The binder covered a long stretch of a Bacillota ASCH domain-containing protein, running from the target's N-terminal segment, across a largely hydrophobic patch of strands and loops, to a pocket bordered by helices.

Target sequence: MKAIENTNKTYFECFAFGDNPEMADELLALVLSGKKTATVSVVLENEQVPSVGDLSLVLDGHGNPACVIKTVYLEIVKFCDLTWDMVKLEGEDETFEQWRTGNIRYWTRDAIKRGYTFTEQTPITFERFEVVEVFNK

Starting sequence of the 75-residue minibinder: NFVKMLRYFLFIRVKNSKTKEFVFYYFETIEVEDDEDAEYDLDLKTEKIVKEVYGKIGGDEYLEIFVVQIDPNKR

Folding the sequences together gives this model.
Amino acid sequence: MKAIENTNKTYFECFAFGDNPEMADELLALVLSGKKTATVSVVLENEQVPSVGDLSLVLDGHGNPACVIKTVYLEIVKFCDLTWDMVKLEGEDETFEQWRTGNIRYWTRDAIKRGYTFTEQTPITFERFEVVEVFNK
Amino acid sequence: NFVKMLRYFLFIRVKNSKTKEFVFYYFETIEVEDDEDAEYDLDLKTEKIVKEVYGKIGGDEYLEIFVVQIDPNKR
């Protein structure tokens, strides 16, 4: 007997990492290997920030569902106040300077694309997470 | 220039009713205009796709359906 048992379940959000398919796959691989346990996002006026305990659906670079992450820590910090001890958990960079240079470049592109201004005083969400489900293809 | 669009991810998990084991996923991005009809249009598009998937599954299978808005990418 065919059935529909659940019609609408809610993840807090659904996203892919990075700003292109290759970056999305690279950052996802860091998450799945345990090297990336944090993510950063600009805080924009019309966007909600997750709460501890929220689940998010993560997509790969092709838009396929890849995993579910659970938010375990959240702090809003000005970009200039982020520290290496925080951002090293993103798992991408060997030094704070590399991290800053990369993220300034990233958010400069994103600011143009989405129409906001990025500065050293821009509020940034610093979020730590755990992988709670991994999908098979 | 533009009609503002909202993007949603429709994620359907197909499972065996007796064993509860995974059979396959179906997923699709749904776009609707960001206006007063957005929820209605989303419901119509979702219903159509769910009916199509429902027509393709076996007698001992069931659907779990998730719909979630797609957010801007994260770093």
């Amino acid at each position: 007997m065919k059935a529909i048992e659940n019609t609408n379940k809610t993840y807090f959000e659904c996203f892919a990492f990075g700003d292109n398919p290759e970056m999305a796959d690279e950052l996802l691989a860091l998450v799945l290997s345990g090297k990336k346990t944090a993510t950063v996002s600009v805080v924009l006026e019309n966007e909600q920030v997750p709460s501890v305990g929220d689940l998010s659906l993560v997509l790969d670079g092709h838009g396929n569902p890849a995993c579910v992450i659970k938010t375990v820590y959240l702090e809003i910090v000005k970009f200039c106040d982020l520290t290496w001890d925080m951002v090293k958990l993103e798992g991408e960079d060997e030094t704070f300077e590399q991290w800053r240079t990369g993220n300034i470049r990233y958010w400069t592109r994103d600011a143009i694309k989405r129409g906001y201004t990025f500065t050293e005083q821009t509020p940034i969400t610093f979020e730590r997470f755990e992988v709670v489900e991994v999908f098979n293809k | 220039n533009f009609v503002k669009m909202l993007r949603y991810f429709l994620f359907i998990r197909v499972k065996n009713s007796k064993t509860k084991e995974f059979v396959f996923y179906y997923f699709e991005t749904i776009e609707v205009e960001d206006d007063e009809d957005a929820e209605y249009d989303l419901d119509l598009k979702t219903e159509k796709i769910v009916k199509e998937v429902y027509g393709k599954i076996g007698g001992d299978e069931y659907l779990e359906i998730f719909v979630v808005q797609i957010d801007p990418n994260k770093r």

All structures and binding outcomes were computed predictions, and none was measured.

## Trial 1: I65H+Q69I

Relative to the starting design, I65H+Q69I made a poorer predicted binder. On the binder's third strand, Ile65 had rested against target Ile4, while Gln69 had only grazed target Cys14. The variant could not be placed reliably. Polar histidine may have suited Ile4 less well, but neither swap was tested alone.

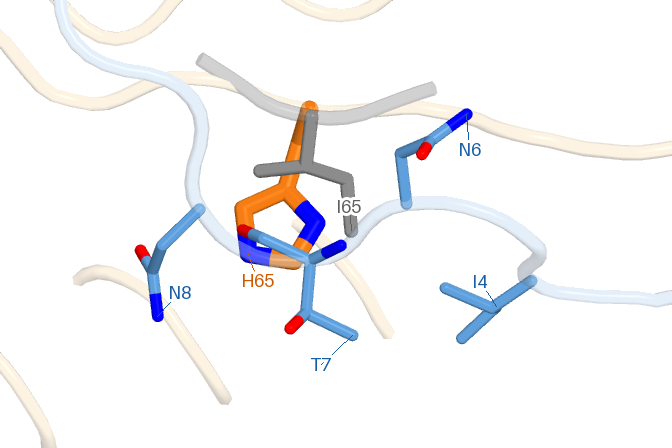
I65H overlaid on the earlier pose, with the old side chain in gray, the new one in orange, and target Ile4, Asn6, Thr7 and Asn8 in blue. Here and below, any dashes link polar atoms that lie close in one sampled model; the discussion ignores those that don't recur across predictions.

## Trial 2: L63S+I70V

Predicted binding for L63S+I70V was far weaker than for the starting design. Binder Leu63 had paired its backbone with target Ala3 and Glu5 and laid its side chain against Ile4, whereas binder Ile70 had scarcely reached target Cys14. No dependable pose emerged, though small, polar serine plausibly removed hydrophobic support for the backbone pairing.

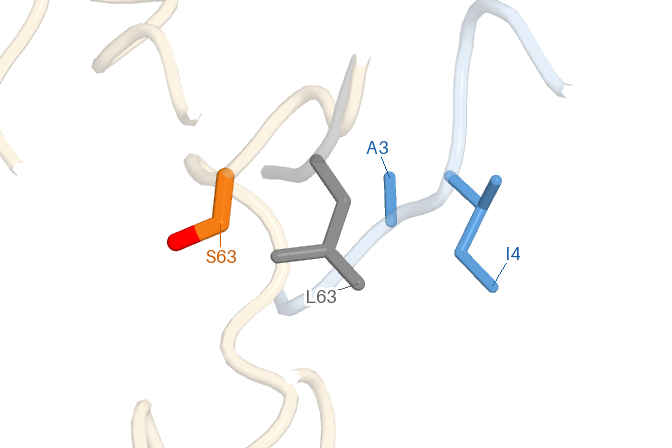
L63S overlaid on the earlier pose, beside target Ala3 and Ile4.

## Trial 3: F11A+L63Y

The F11A+L63Y swaps compromised predicted affinity. Phe11, on the binder's first strand, had covered target Pro65 and Phe135. Alanine probably left that surface exposed, and tyrosine may have fitted less well than leucine beside target Ile4, but the variant's placement was too uncertain to tell.

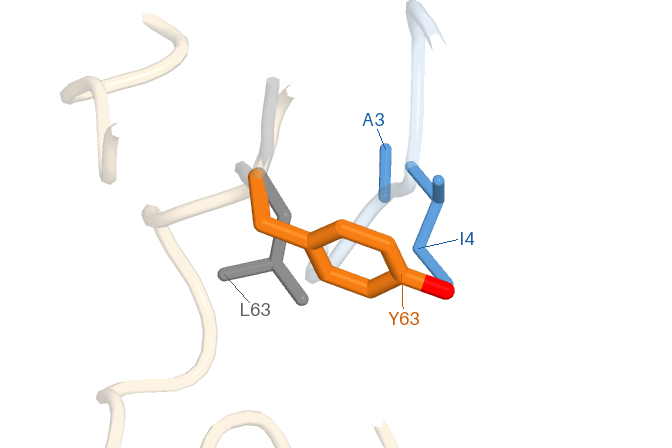
L63Y superimposed on the earlier pose, near target Ala3 and Ile4.

## Trial 4: Y54L+L63M

Compared with the starting design, Y54L+L63M gave a much poorer predicted binder. Tyr54, in the binder's helix, had lain across target Lys2, Ala3 and Ile4, sharing Ile4 with binder Leu63. The new contacts could not be established. Both replacements were hydrophobic, suggesting that shape also mattered here.

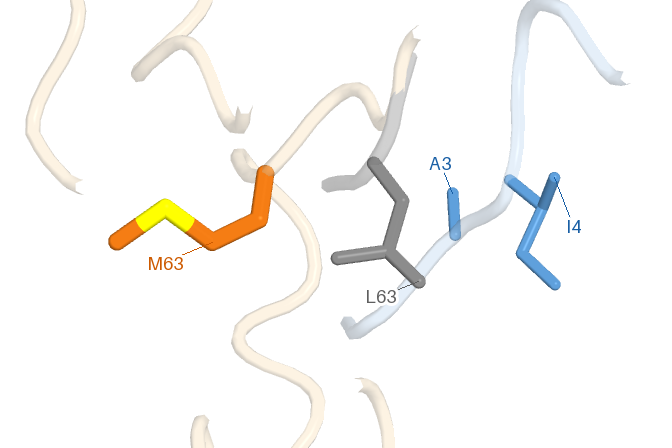
L63M laid onto the earlier pose, with target Ala3 and Ile4.

## Trial 5: L63R+F66Y

Modelled binding for L63R+F66Y was weaker than for the starting design. On the third strand, arginine brought a charge to the position facing hydrophobic target Ile4, and tyrosine added a hydroxyl to the ring that had met target Tyr11. The charge was a plausible liability, although no reliable pose was available to check this.

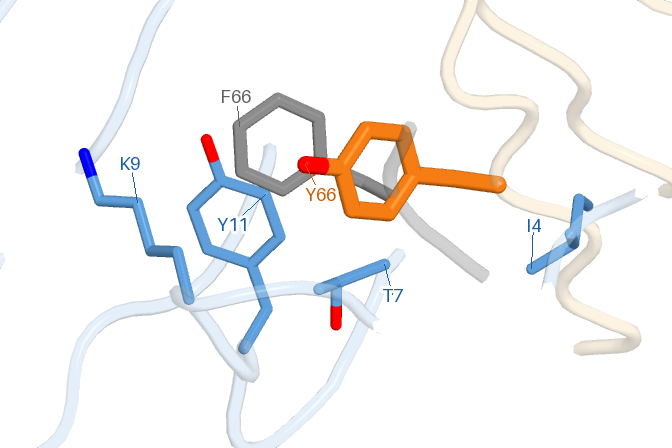
F66Y among target Ile4, Thr7, Lys9 and Tyr11.

## Trial 6: F27T+P72A

The F27T+P72A swaps lowered predicted affinity, so the starting design was still the best design so far. Phe27, on the binder's second strand, had leaned on target Asn64 and Pro65, and Pro72, in its C-terminal tail, on target Arg114. The variant's position was uncertain, but smaller side chains and a looser tail could each have contributed.

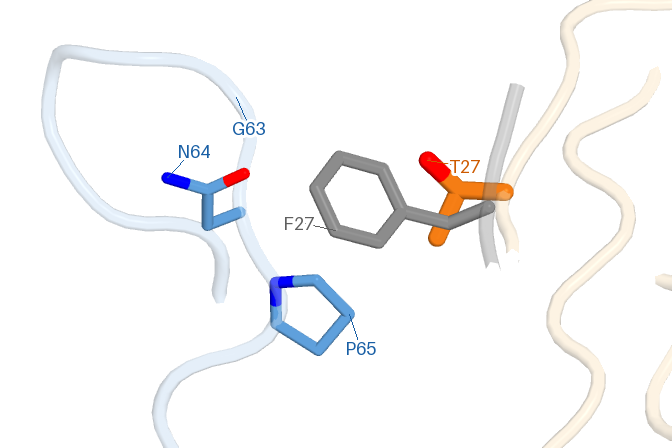
F27T beside target Gly63, Asn64 and Pro65.

## Trial 7: G59D+R75I

Relative to the starting design, G59D+R75I made a better predicted binder, and both swaps were kept. Binder loop residue Asp59 preserved glycine's backbone hydrogen bonds with target Met1 and Lys2. At the binder's C terminus, Ile75 gave up arginine's salt bridge to target Glu92 and its contacts with Asn103, but reached Leu27 and Trp107 and added a backbone hydrogen bond to Thr39. Binder Phe11 also gained target Leu57, and binder Lys74 gained target Phe17. Hydrophobic packing may have offset the lost polar contacts, though neither swap could be credited alone.

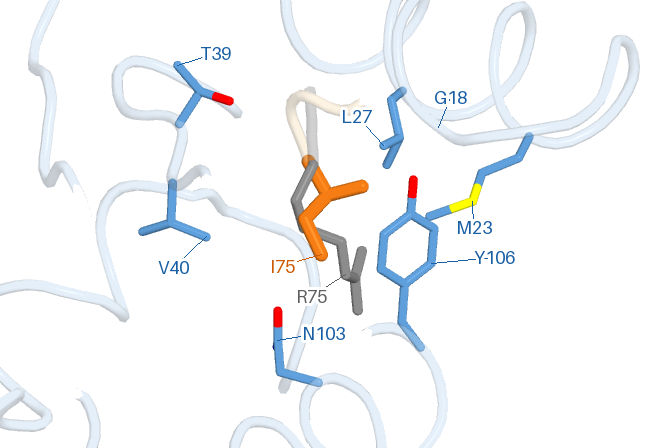
R75I among target Met23, Leu27, Thr39, Val40, Asn103 and Tyr106.

## Trial 8: I65V+I75R

Predicted binding for I65V+I75R fell far below that of the best design so far. The shorter binder Val65 only brushed target Ile4. Binder Arg75 recovered its bonds to target Glu92 and Asn103, but lost packing against Leu27, Val40 and Trp107 and backbone hydrogen bonds to Lys36 and Val40. Looser seating at both sites may have been responsible.

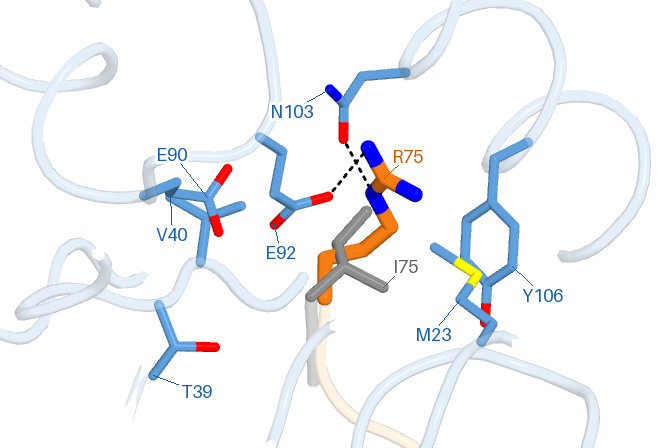
I75R with target Met23, Thr39, Glu92, Asn103 and Tyr106.

## Trial 9: D71G+I75R

The D71G+I75R swaps boosted predicted affinity and were carried forward. In the binder's tail, Asp71 had sat near the like charge of target Glu13. Glycine removed that charge while keeping the backbone hydrogen bond to target Cys14, and binder Gln69 now paired with Cys14 too. Binder Arg75 formed a salt bridge with target Glu92 and a hydrogen bond to the Gly102 backbone, this time retaining its backbone bonds to Lys36 and Val40. Less repulsion and more flexibility may have helped the tail accommodate arginine.

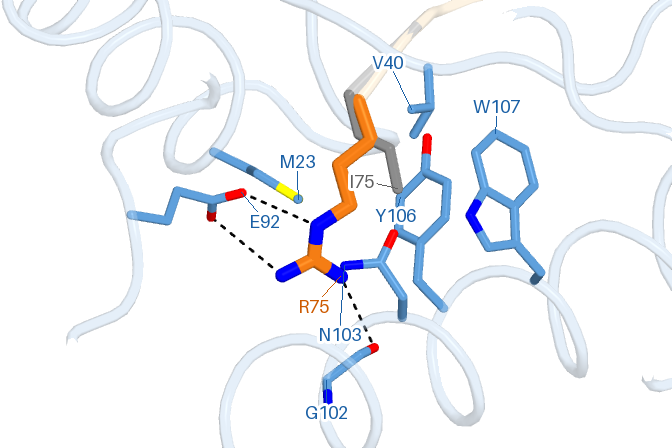
I75R with target Met23, Val40, Glu92, Gly102 and Tyr106.

## Trial 10: F9I+F66R

Against the best design so far, F9I+F66R made a poorer predicted binder. On the binder's first strand, Ile9 held target Leu57 and Leu59 but lacked phenylalanine's reach to Cys14 and Pro65. Binder Arg66 kept target Tyr11 and bonded to the Lys9 backbone, while losing Thr7 and Thr10. Binder Phe11 also lost target Leu57, so thinner coverage of the hydrophobic patch was a possible cause, despite a new contact between binder Ile70 and target Leu59.

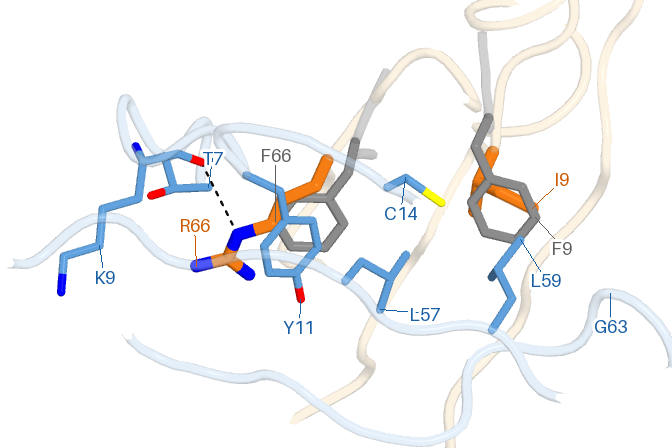
F9I+F66R with target Lys9, Tyr11, Cys14, Leu57 and Leu59.

## Trial 11: R13M+F27P

Computed binding for R13M+F27P was weaker than for the best design so far. Binder Met13 could not replace arginine's salt bridge with target Glu133 and only skimmed Phe135. Binder Pro27 made little contact with target Asn64 and Pro65, where phenylalanine had rested. Lacking a backbone amide hydrogen, proline may also have disturbed the second strand.

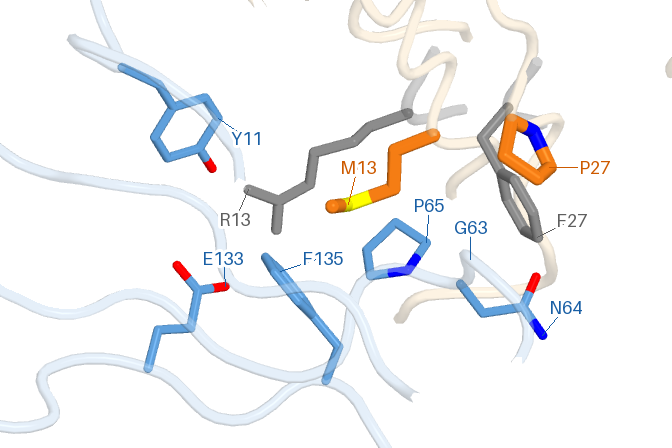
R13M+F27P near target Asn64, Pro65, Glu133 and Phe135.

## Trial 12: K74D+R75N

The K74D+R75N swaps severely compromised predicted affinity. Binder Lys74 had formed salt bridges with target Glu13 and Glu127, and binder Arg75 with target Glu92. No trustworthy pose was obtained, but reversing one charge and removing the other probably left the tail ill matched to these acidic residues.

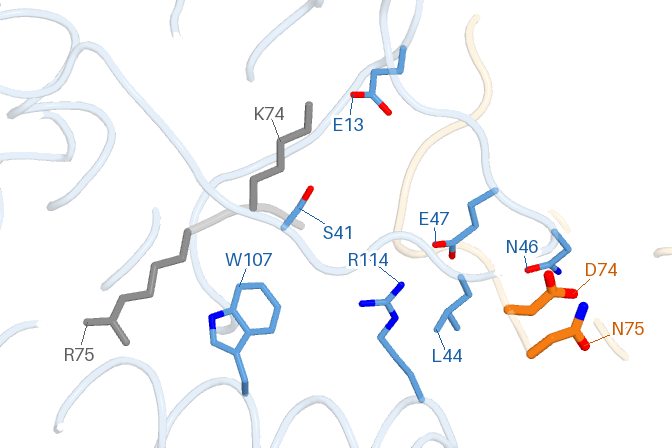
K74D+R75N overlaid on the earlier pose, with target Glu13, Ser41, Glu47, Trp107 and Arg114.

## Trial 13: Y62N+F66M

Relative to the best design so far, Y62N+F66M gave a far poorer predicted binder. Binder Tyr62 had covered target Ala3 and Glu5, and binder Phe66 had met target Thr7, Thr10 and Tyr11. Removing both rings may have cost the third strand too much packing surface, although the variant's own contacts remained unresolved.

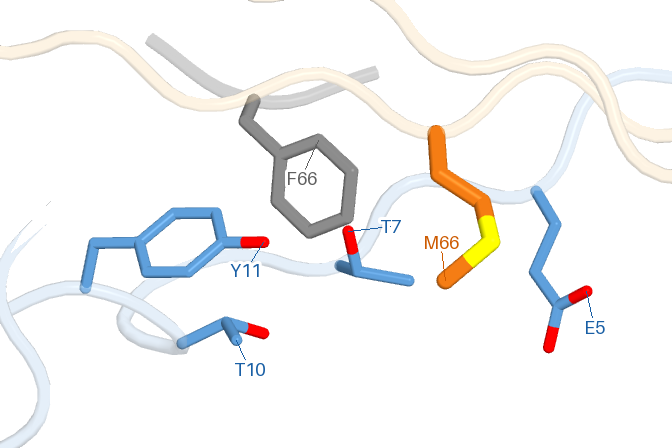
F66M superimposed on the earlier pose, near target Glu5, Thr7, Thr10 and Tyr11.

## Trial 14: F24D+I65V

Predicted binding for F24D+I65V was stronger than for the best design so far, and both swaps were retained. On the binder's second strand, Phe24 had made no consistent contact, whereas Asp24 formed a salt bridge with target Lys137. Binder Val65 again only brushed target Ile4, but binder Val50 now met that residue. Binder Phe11 and Pro72 also gained target Tyr11 and Arg114, respectively. Together these additions may have outweighed valine's shorter reach.

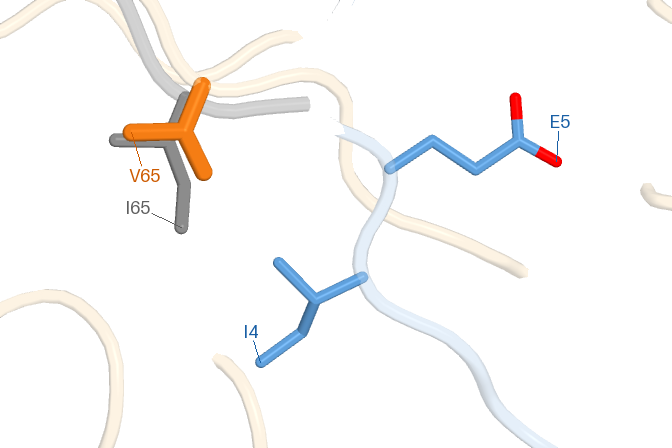
I65V beside target Ile4 and Glu5.

## Trial 15: K74A+R75M

The K74A+R75M swaps sharply reduced predicted affinity. The binder's tail kept its backbone hydrogen bonds to target Ala16, Gly18, Lys36 and Val40, and binder Met75 still lay against target Met23 and Tyr106. However, the salt bridges to target Glu13, Glu127 and Glu92 disappeared, along with contacts to Ser41, Asn103 and Trp107. Backbone pairing apparently could not compensate for losing both basic side chains.

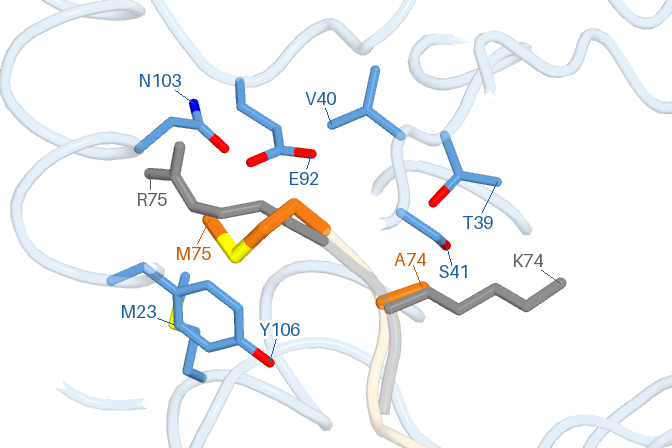
K74A+R75M with target Met23, Val40, Ser41, Glu92 and Tyr106.

## Trial 16: E64K+F66D

Compared with the best design so far, E64K+F66D made a better predicted binder and was adopted. On the binder's third strand, Glu64 had lain close to target Glu5; lysine removed that pairing of like charges and hydrogen-bonded to target Thr10. Binder Asp66 also bonded to Thr10 and stayed against target Tyr11, giving up phenylalanine's contacts with Thr7 and Lys9. A better polar match may have outweighed the lost packing, which included that of binder Val50 on target Ile4.

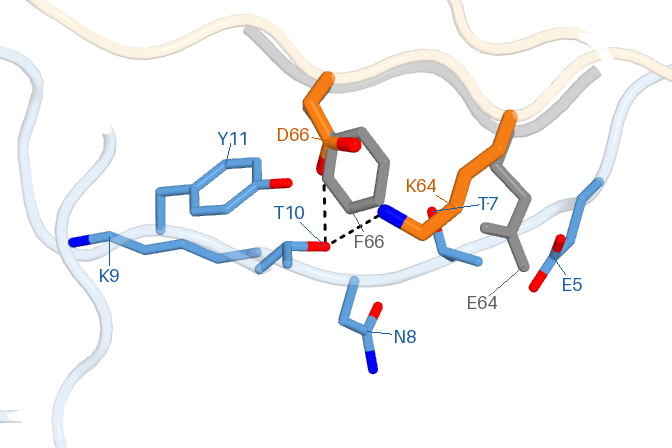
E64K+F66D near target Glu5, Lys9, Thr10 and Tyr11.

## Trial 17: K51N+R75I

Predicted binding for K51N+R75I was far weaker than for the best design so far. Lys51, in the binder's helix, had made no lasting target contact, while binder Arg75 had engaged target Met23, Glu92, Gly102, Asn103 and Tyr106. The variant could not be positioned with confidence. Because R75I had been part of an improvement in trial 7, the contacts did not readily explain this result.

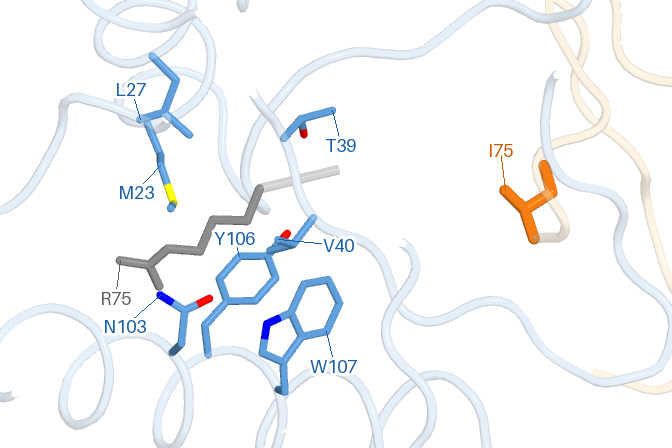
R75I laid onto the earlier pose, among target Met23, Leu27, Val40, Tyr106 and Trp107.

## What the predictions favored

The best design overall came from trial 16. It carried F24D+G59D+E64K+I65V+F66D+D71G and was predicted to bind far better than the start. Its interface was modelled with confidence, although the salt bridge from binder Asp24 was no longer evident.

Final sequence: NFVKMLRYFLFIRVKNSKTKEFVDYYFETIEVEDDEDAEYDLDLKTEKIVKEVYGKIGDDEYLKVDVVQIGPNKR

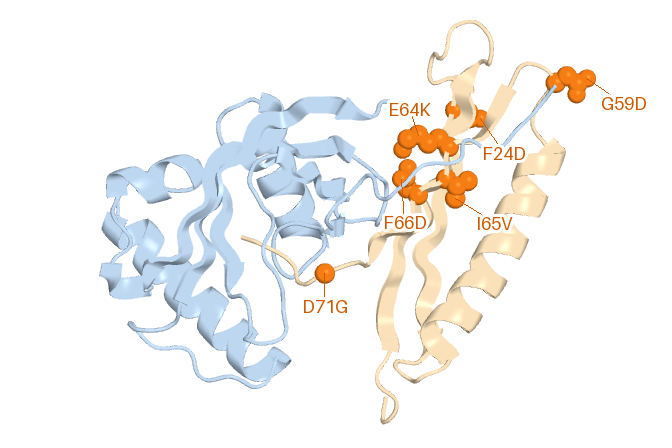
The final complex, with the target in pale blue, the binder in pale orange and the side chains that differ from the start as orange spheres.

Because swaps came in pairs, preferences at single positions remained inferences. Along the target's N-terminal segment, the predictions favored backbone pairing supported by binder Leu63 and aromatic Tyr54 and Tyr62, with binder Lys64 and Asp66 together offering hydrogen bonds to target Thr10. Over the patch around target Leu57, Pro65 and Phe135, they favored phenylalanines at binder positions 9, 11 and 27, flanked by binder Arg13 opposite target Glu133. In the binder's tail, they favored Gly71 and Pro72, with basic Lys74 and Arg75 facing target Glu13, Glu127 and Glu92; isoleucine at position 75 fared well in only one setting. The predictions disfavored replacing binder Leu63, shrinking the rings over the hydrophobic patch, placing acidic side chains beside target Glu5 or Glu13, and stripping both positive charges from the tail.